# Fitting a minibinder to peptidase S51

The site on peptidase S51 from Actinomycetota poses a problem of mixed chemistry. A tyrosine, a methionine and other nonpolar side chains lie among charges, hydroxyls and loop backbone, so a binder has to cover greasy surface while compensating any polar group it takes away from water.

Target sequence: MTGPLVLVGGGEFTEGCDFDAEVVAAVGATEVAILATGWAYENPAKTVAQATDWFASLGVATREVPVYTRPDALLSENVDAIASAKLIYLTGVSPMHMRSVLAGTPFLDALTAAWSGGAALVGSGAGADVICDPMVDTRGGAFTVGLGLLSGVAVVARSDQWSPDKVRRTIDLASKDVFVVELPERTAIVLDDPAAGSWRSAGVGTPVVHLAGSISSIGSLPLPSL

Starting minibinder, 86 residues: MREFIREMYKDYTFEELLSMLYEIRDNVKISGTVSEKSKERFDVLIELLIDLMKTEGVKDPEEAKEELKEEFPDILTDEEIDELFE

Predicted complex (target, then binder):
Amino acid sequence: MTGPLVLVGGGEFTEGCDFDAEVVAAVGATEVAILATGWAYENPAKTVAQATDWFASLGVATREVPVYTRPDALLSENVDAIASAKLIYLTGVSPMHMRSVLAGTPFLDALTAAWSGGAALVGSGAGADVICDPMVDTRGGAFTVGLGLLSGVAVVARSDQWSPDKVRRTIDLASKDVFVVELPERTAIVLDDPAAGSWRSAGVGTPVVHLAGSISSIGSLPLPSL
Amino acid sequence: MREFIREMYKDYTFEELLSMLYEIRDNVKISGTVSEKSKERFDVLIELLIDLMKTEGVKDPEEAKEELKEEFPDILTDEEIDELFE
Repeated sequence: MTGPLVLVGGGEFTEGCDFDAEVVAAVGATEVAILATGWAYENPAKTVAQATDWFASLGVATREVPVYTRPDALLSENVDAIASAKLIYLTGVSPMHMRSVLAGTPFLDALTAAWSGGAALVGSGAGADVICDPMVDTRGGAFTVGLGLLSGVAVVARSDQWSPDKVRRTIDLASKDVFVVELPERTAIVLDDPAAGSWRSAGVGTPVVHLAGSISSIGSLPLPSL
Repeated sequence: MREFIREMYKDYTFEELLSMLYEIRDNVKISGTVSEKSKERFDVLIELLIDLMKTEGVKDPEEAKEELKEEFPDILTDEEIDELFE
């Protein structure tokens, strides 16, 4: 019933992200709904163009759903657009902004309902961060509230670009019951069936899972509770 | 634009505002540039942080000035920082 969940460490829309083709095929999507919300202050048109070129190379169309500010998340045309999506892709570099725009809106309700109804949900970079609760603070070693679509897990997107100290602090200072996942760019953790499945890795790198400061396994990660 | 940004983040805590400022700084360090839109957002966030610091007494103003000069030299000038505390 609930569609696939894919969390990507960044570097999206480039060679090495072959898991995108797998997700498209799994839900039979002919179109990807692109939410460049997290790029609102960093030229989102460029990101949308990159996504369009990438998904075209996979034989799939894209559609921008232009939610960049909180009023956009209240517009019925945007709510309707996301409600009908079969594959939803959140991308960005500003997870706090994405949370501010989306939390507690009818847009997020419609997105969640679409995912619960079988649409795939993909989050990359800040899009991966914000799907989780807790959400990693980009300063390292601190956490804040995310959207909570996946609870008990915090991802460190672009972990390959963090200093070792920032990564270590984040792992060591997480609550003992919260998993911390290092997600390098072009690397994903994939939950094909959130209701009954198990997580797997994909992409060019290797995610590293931690619990209570120690290495853990990807198979131990919790499932969403929709 | 500034009024809209201010309204969006007005209820953020001191730590949340600070987190967003560091996020912008880290992106600037990686990209080597700060866009006009990103600078505008940064300036509003700084103003909100200062306002919150004054109303809640979260941090000593002289200590805050020094931290801003040390932490954000590529985004804020010393003159901009001094003006924020006037």

All structures and binding effects here are computed, and none comes from an experiment. Each mutant is made from and compared with the template, meaning the best design up to that point. Swaps are always in the binder.

## Helices 1 and 3 at the target's loops

F4M is predicted to bind better than the starting design. That design cannot be placed reliably on the target, whereas the mutant can, with M4 in helix 1 resting against target T69. Flexible methionine may fit where a rigid ring does not, and it enters the template.

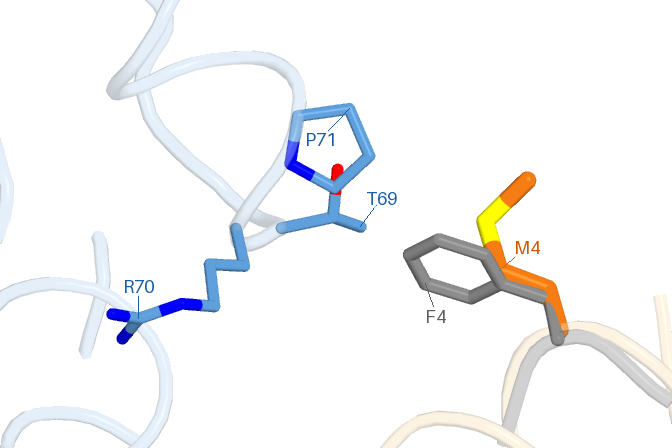
F4M near target T69, R70 and P71, with the old side chain in gray, the new one in orange and target residues in blue. Each close-up shows one of several predicted models, with close polar atoms joined by dashes; only those that persist from model to model count as bonds in the text.

K37W lowers predicted affinity. Binder K37, in helix 3, lies against target Y41, and with tryptophan there the binding mode becomes uncertain. A slender chain with a charged tip plausibly suits this spot better than a bulky indole, so K37 stays.

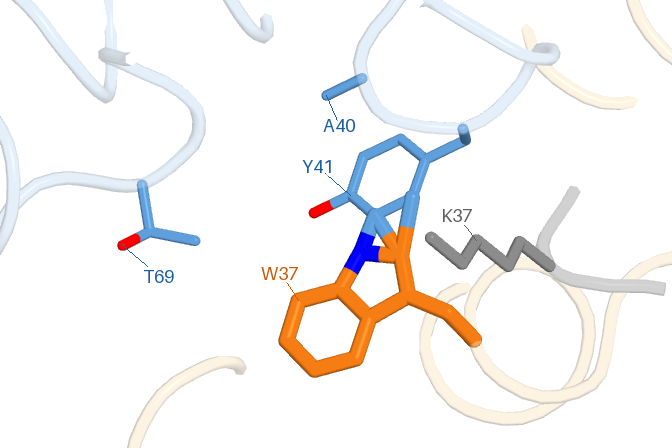
K37W beside target A40, Y41 and T69.

## The face of helix 2

E23Y is predicted to bind far worse. The template's E23 sits against target S94, P95 and T138, while the mutant yields no dependable complex. The ring may be too large for that space, or the carboxylate may itself be needed.

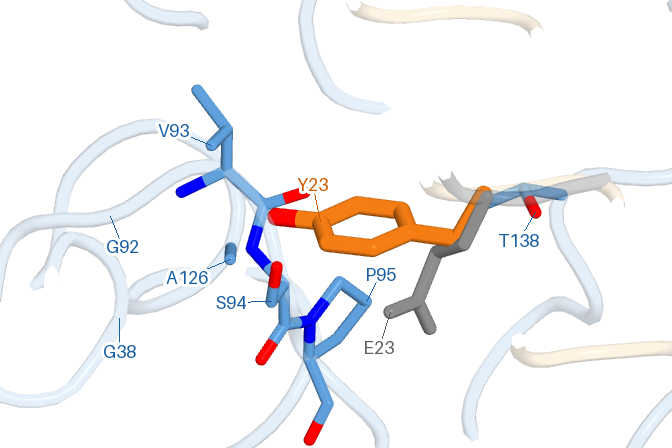
E23Y laid onto the earlier design's pose, near target V93, S94, P95 and T138.

For E16A/I30K, predicted affinity is lower. In helix 2, binder E16 touches target M96 and forms a salt bridge with target R99, while binder I30 only grazes target Q161. The mutant has no clear placement. Losing the charge pair is a likely cause, but the two swaps cannot be separated, and neither is kept.

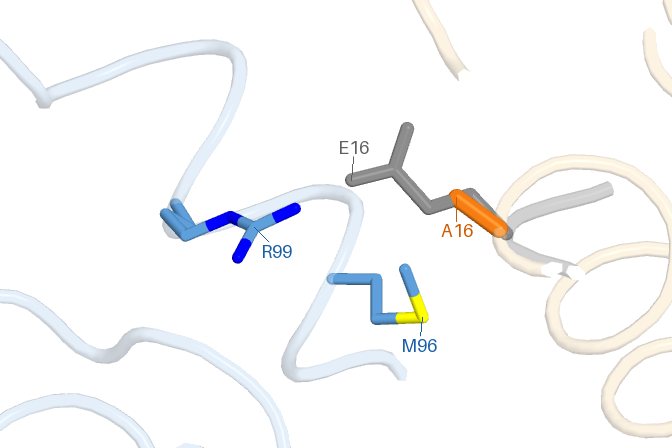
E16A with target M96 and R99.

## Polar contacts along helices 2 and 3

S38Q is predicted to bind better and joins the template. Binder S38, in helix 3, hydrogen bonds to target E42. Glutamine preserves that bond and also leans on target Y41, which suggests that its extra length adds contact without giving up the polar partner.

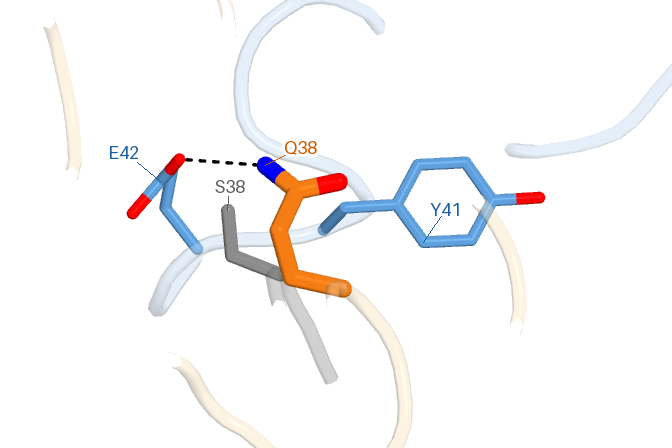
S38Q next to target Y41 and E42.

With E23V, predicted affinity is much lower. In the current template E23 both touches and hydrogen bonds to target S94. Valine's side chain cannot make that bond, and the binder no longer docks convincingly. Since a small residue also fares badly, excess bulk cannot be the whole explanation at this position.

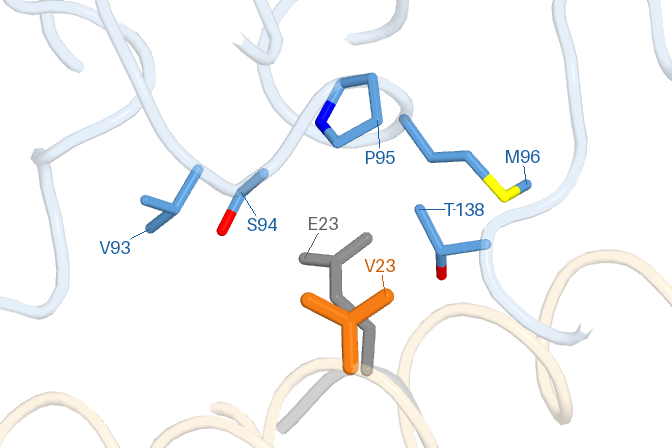
E23V laid onto the earlier design's pose, among target S94, P95, M96 and T138.

The R41K mutant is predicted to bind worse. Binder R41, in helix 3, lies against target Y41, and lysine leaves the complex in doubt despite carrying the same charge. Arginine's reach or its flat guanidinium group, which is well suited to aromatic rings, may be what matters.

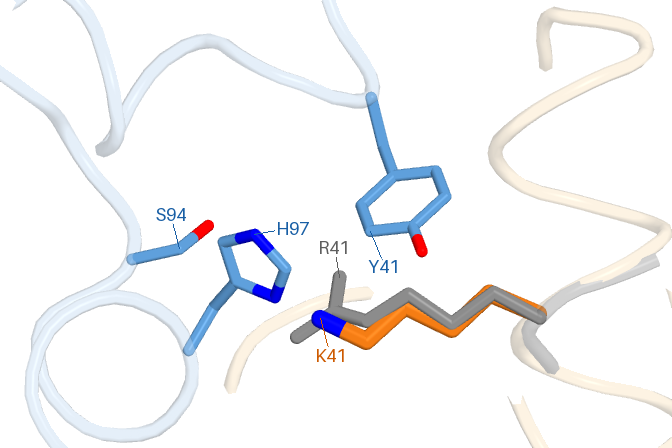
R41K with target Y41, S94 and H97.

Q38L/R41E gives far lower predicted affinity. Both template residues touch target Y41, and binder Q38 also bonds to target E42; with the two replaced, no reliable arrangement emerges. Leucine removes a hydrogen-bonding group, and glutamate reverses a charge on a helix that faces the acidic target E42. Either could contribute.

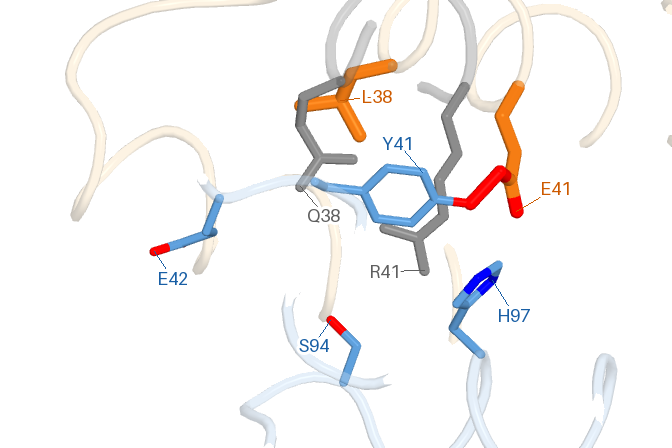
Q38L/R41E with target Y41, E42, S94 and H97.

Q38R is predicted to bind worse. Arginine could in principle pair with target E42, yet glutamine's contacts with target Y41 and E42 give way to an ill-defined complex. Fit appears to count for more here than complementary charge.

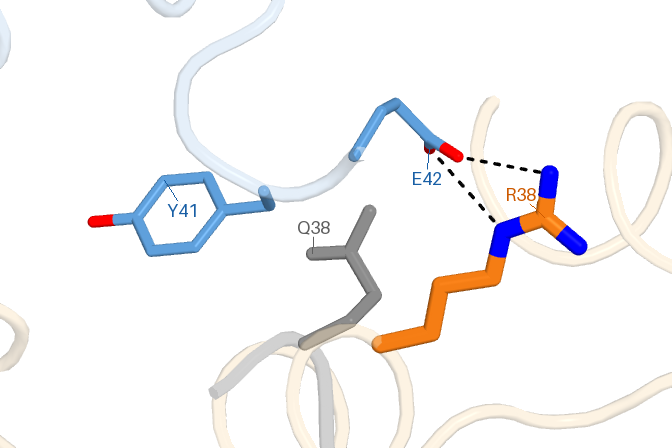
Q38R beside target Y41 and E42.

Predicted affinity is far lower for E23N. Asparagine can form hydrogen bonds, as binder E23 does with target S94, but the mutant finds no settled position. Taken with tyrosine and valine, this points to a need for glutamate's length, its charge or both. The template still carries just F4M/S38Q.

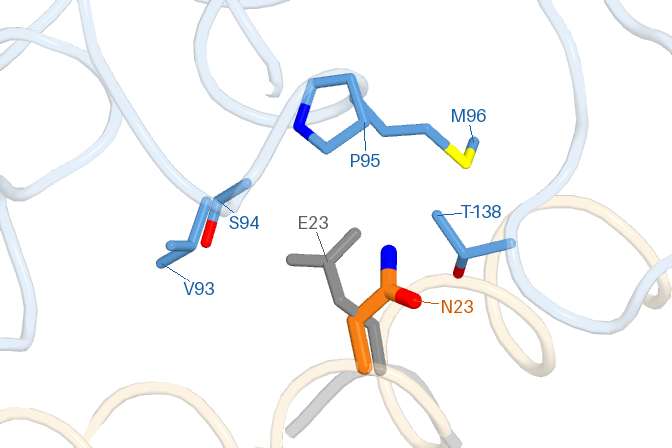
E23N laid onto the earlier design's pose, near target S94, P95, M96 and T138.

## Around the target's M96 helix

Y12F/Q38N is predicted to bind about as well as the template. Binder Y12, in the loop after helix 1, touches target M96 and bonds to its backbone; phenylalanine loses the bond but contacts target M96 and S100. Binder N38 reproduces glutamine's contacts with target Y41 and E42. Elsewhere, binder M8 leaves target S100, and binder S35 loses its bond to the backbone of target Y41. Keeping a ring and an amide seems sufficient, though opposing effects could be cancelling. The template is unchanged.

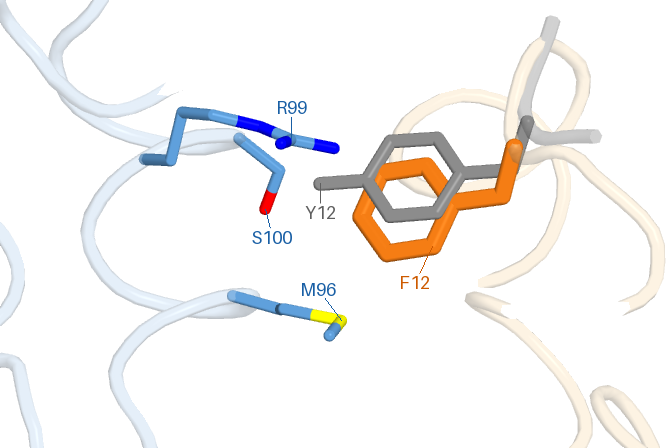
Y12F with target M96, R99 and S100.

M8Q raises predicted affinity. In helix 1, methionine rests on target H97 and S100. Glutamine instead touches target R70 and S100, hydrogen bonding to S100 and to the R70 backbone. Binder Y12 gains a bond to the backbone of target S100, while binder S35 loses its bond to that of target Y41. An amide of similar size probably satisfies polar groups that methionine merely covers, and Q8 is carried forward.

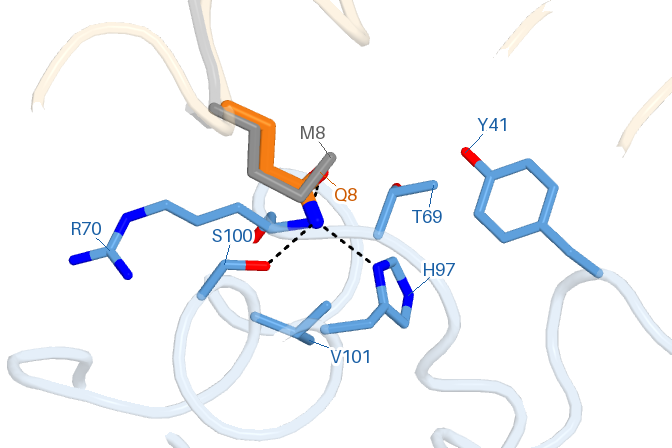
M8Q among target T69, R70, H97, S100 and V101.

E16H is predicted to bind much worse. The template's E16 touches target M96, pairs with target R99 and hydrogen bonds to target T144. With histidine, the model cannot seat the binder with confidence, plausibly because the ring offers the arginine no negative charge.

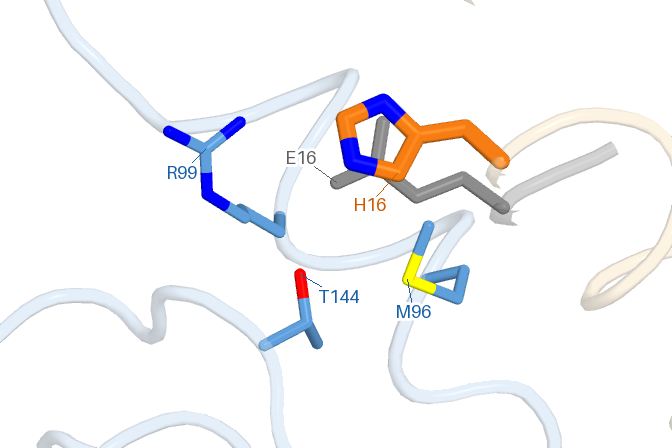
E16H with target M96, R99 and T144.

For E16L/K37L, predicted affinity is far lower. Leucine side chains can replace neither the bonds from binder E16 to target R99 and T144 nor the bond from binder K37 to the backbone of target A40. They might still cover target M96 and Y41, but no trustworthy complex results. This agrees with the single swaps at both positions without showing which loss costs more.

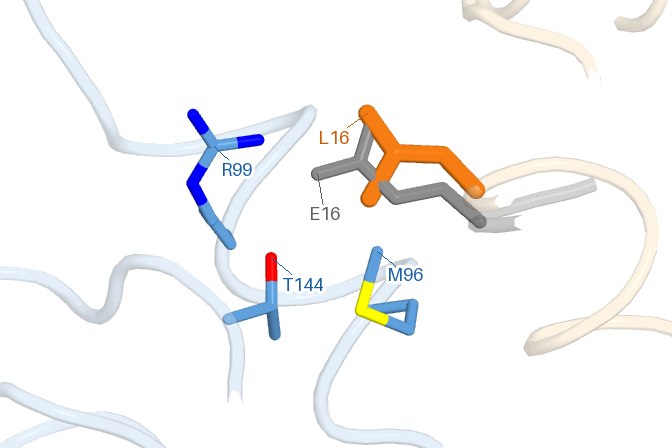
E16L near target M96, R99 and T144.

Y9G is predicted to bind far worse. Binder Y9, in helix 1, hydrogen bonds to target H97 and lies against target S100, whereas glycine makes no lasting contact. Its neighbors change too: binder Q8 loses its bond to the target R70 backbone and its packing against target S100, and binder Y12 loses its bond to the target M96 backbone. New contacts from binder Y12, N27 and S35 to target S100, V93 and Y41, respectively, do not compensate. Glycine probably leaves a gap and may also loosen the helix.

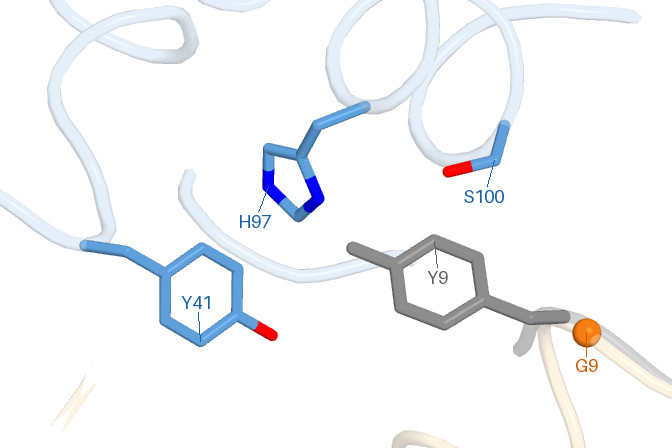
Y9G with target Y41, H97 and S100.

## Near target T138 and H97

D26L/A64L is predicted to bind far better, and both swaps enter the template. Binder D26, in helix 2, has no persistent partner, while L26 settles against target T138. Position 64, in helix 4, makes no steady target contact before or after. Binder I5 and Q8 gain contact with target Y41 and H97, respectively, and binder Y12 gains a hydrogen bond to target R99. The bonds from binder E16 to target T144 and from binder E23 to target S94 disappear, so neither seems essential. The new nonpolar contact is a plausible source of the gain, but L64 could help by stabilizing the binder, and neither swap is tested alone.

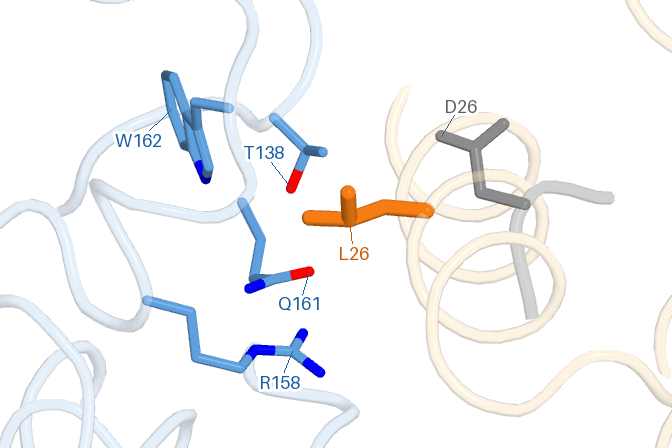
D26L with target T138, R158, Q161 and W162.

With Y9F, predicted affinity is much lower. Phenylalanine retains the ring that lies against target S100 but lacks the hydroxyl that bonds to target H97, and the binder's placement becomes unreliable. Together with the glycine mutant, this suggests that the hydroxyl is important and a ring alone is insufficient.

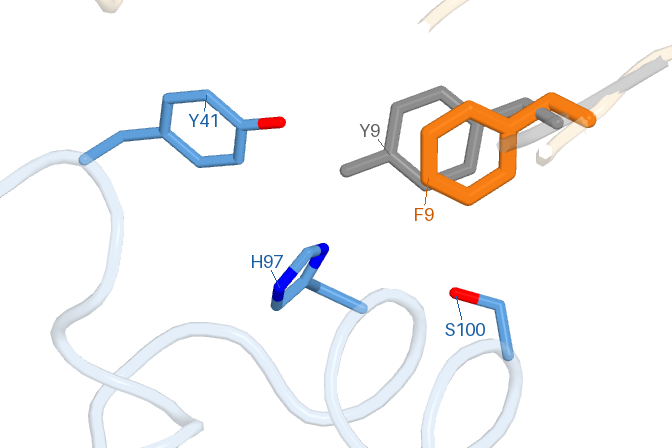
Y9F beside target Y41, H97 and S100.

## The whole interface

The best design carries F4M/M8Q/D26L/S38Q/A64L and is predicted to bind far better than the start.

Final sequence: MREMIREQYKDYTFEELLSMLYEIRLNVKISGTVSEKQKERFDVLIELLIDLMKTEGVKDPEELKEELKEEFPDILTDEEIDELFE

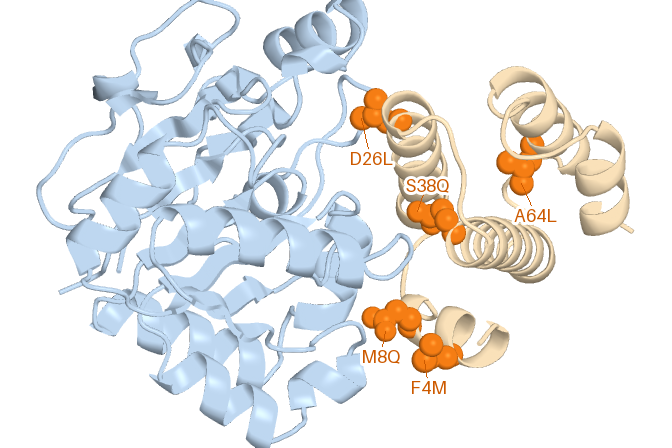
The final complex, with the target in pale blue, the binder in pale orange and side chains that differ from the start as orange spheres.

The predictions favor a binder that meets the target's M96 helix with side chains able to pack and make polar bonds at once. That means glutamine at 8 for target S100 and the R70 backbone, tyrosine at 9 for target H97, and glutamate at 16 for target R99. It also means glutamate at 23, which in the final model lies across target S94, P95 and M96 and bonds to the M96 backbone.

Around target Y41 and E42, they favor lysine at binder position 37, an amide at 38 and arginine at 41. Asparagine at 38 and phenylalanine at 12 appear tolerated, at least together. Nonpolar side chains suit the spots facing target T69 and T138: methionine at 4 and leucine at 26, the latter supported only in combination with L64.

The predictions argue against replacing binder E16 or E23, removing the hydroxyl of Y9, or putting tryptophan at 37. They also discourage choosing by charge alone, since lysine at 41 and arginine at 38 both lower predicted affinity.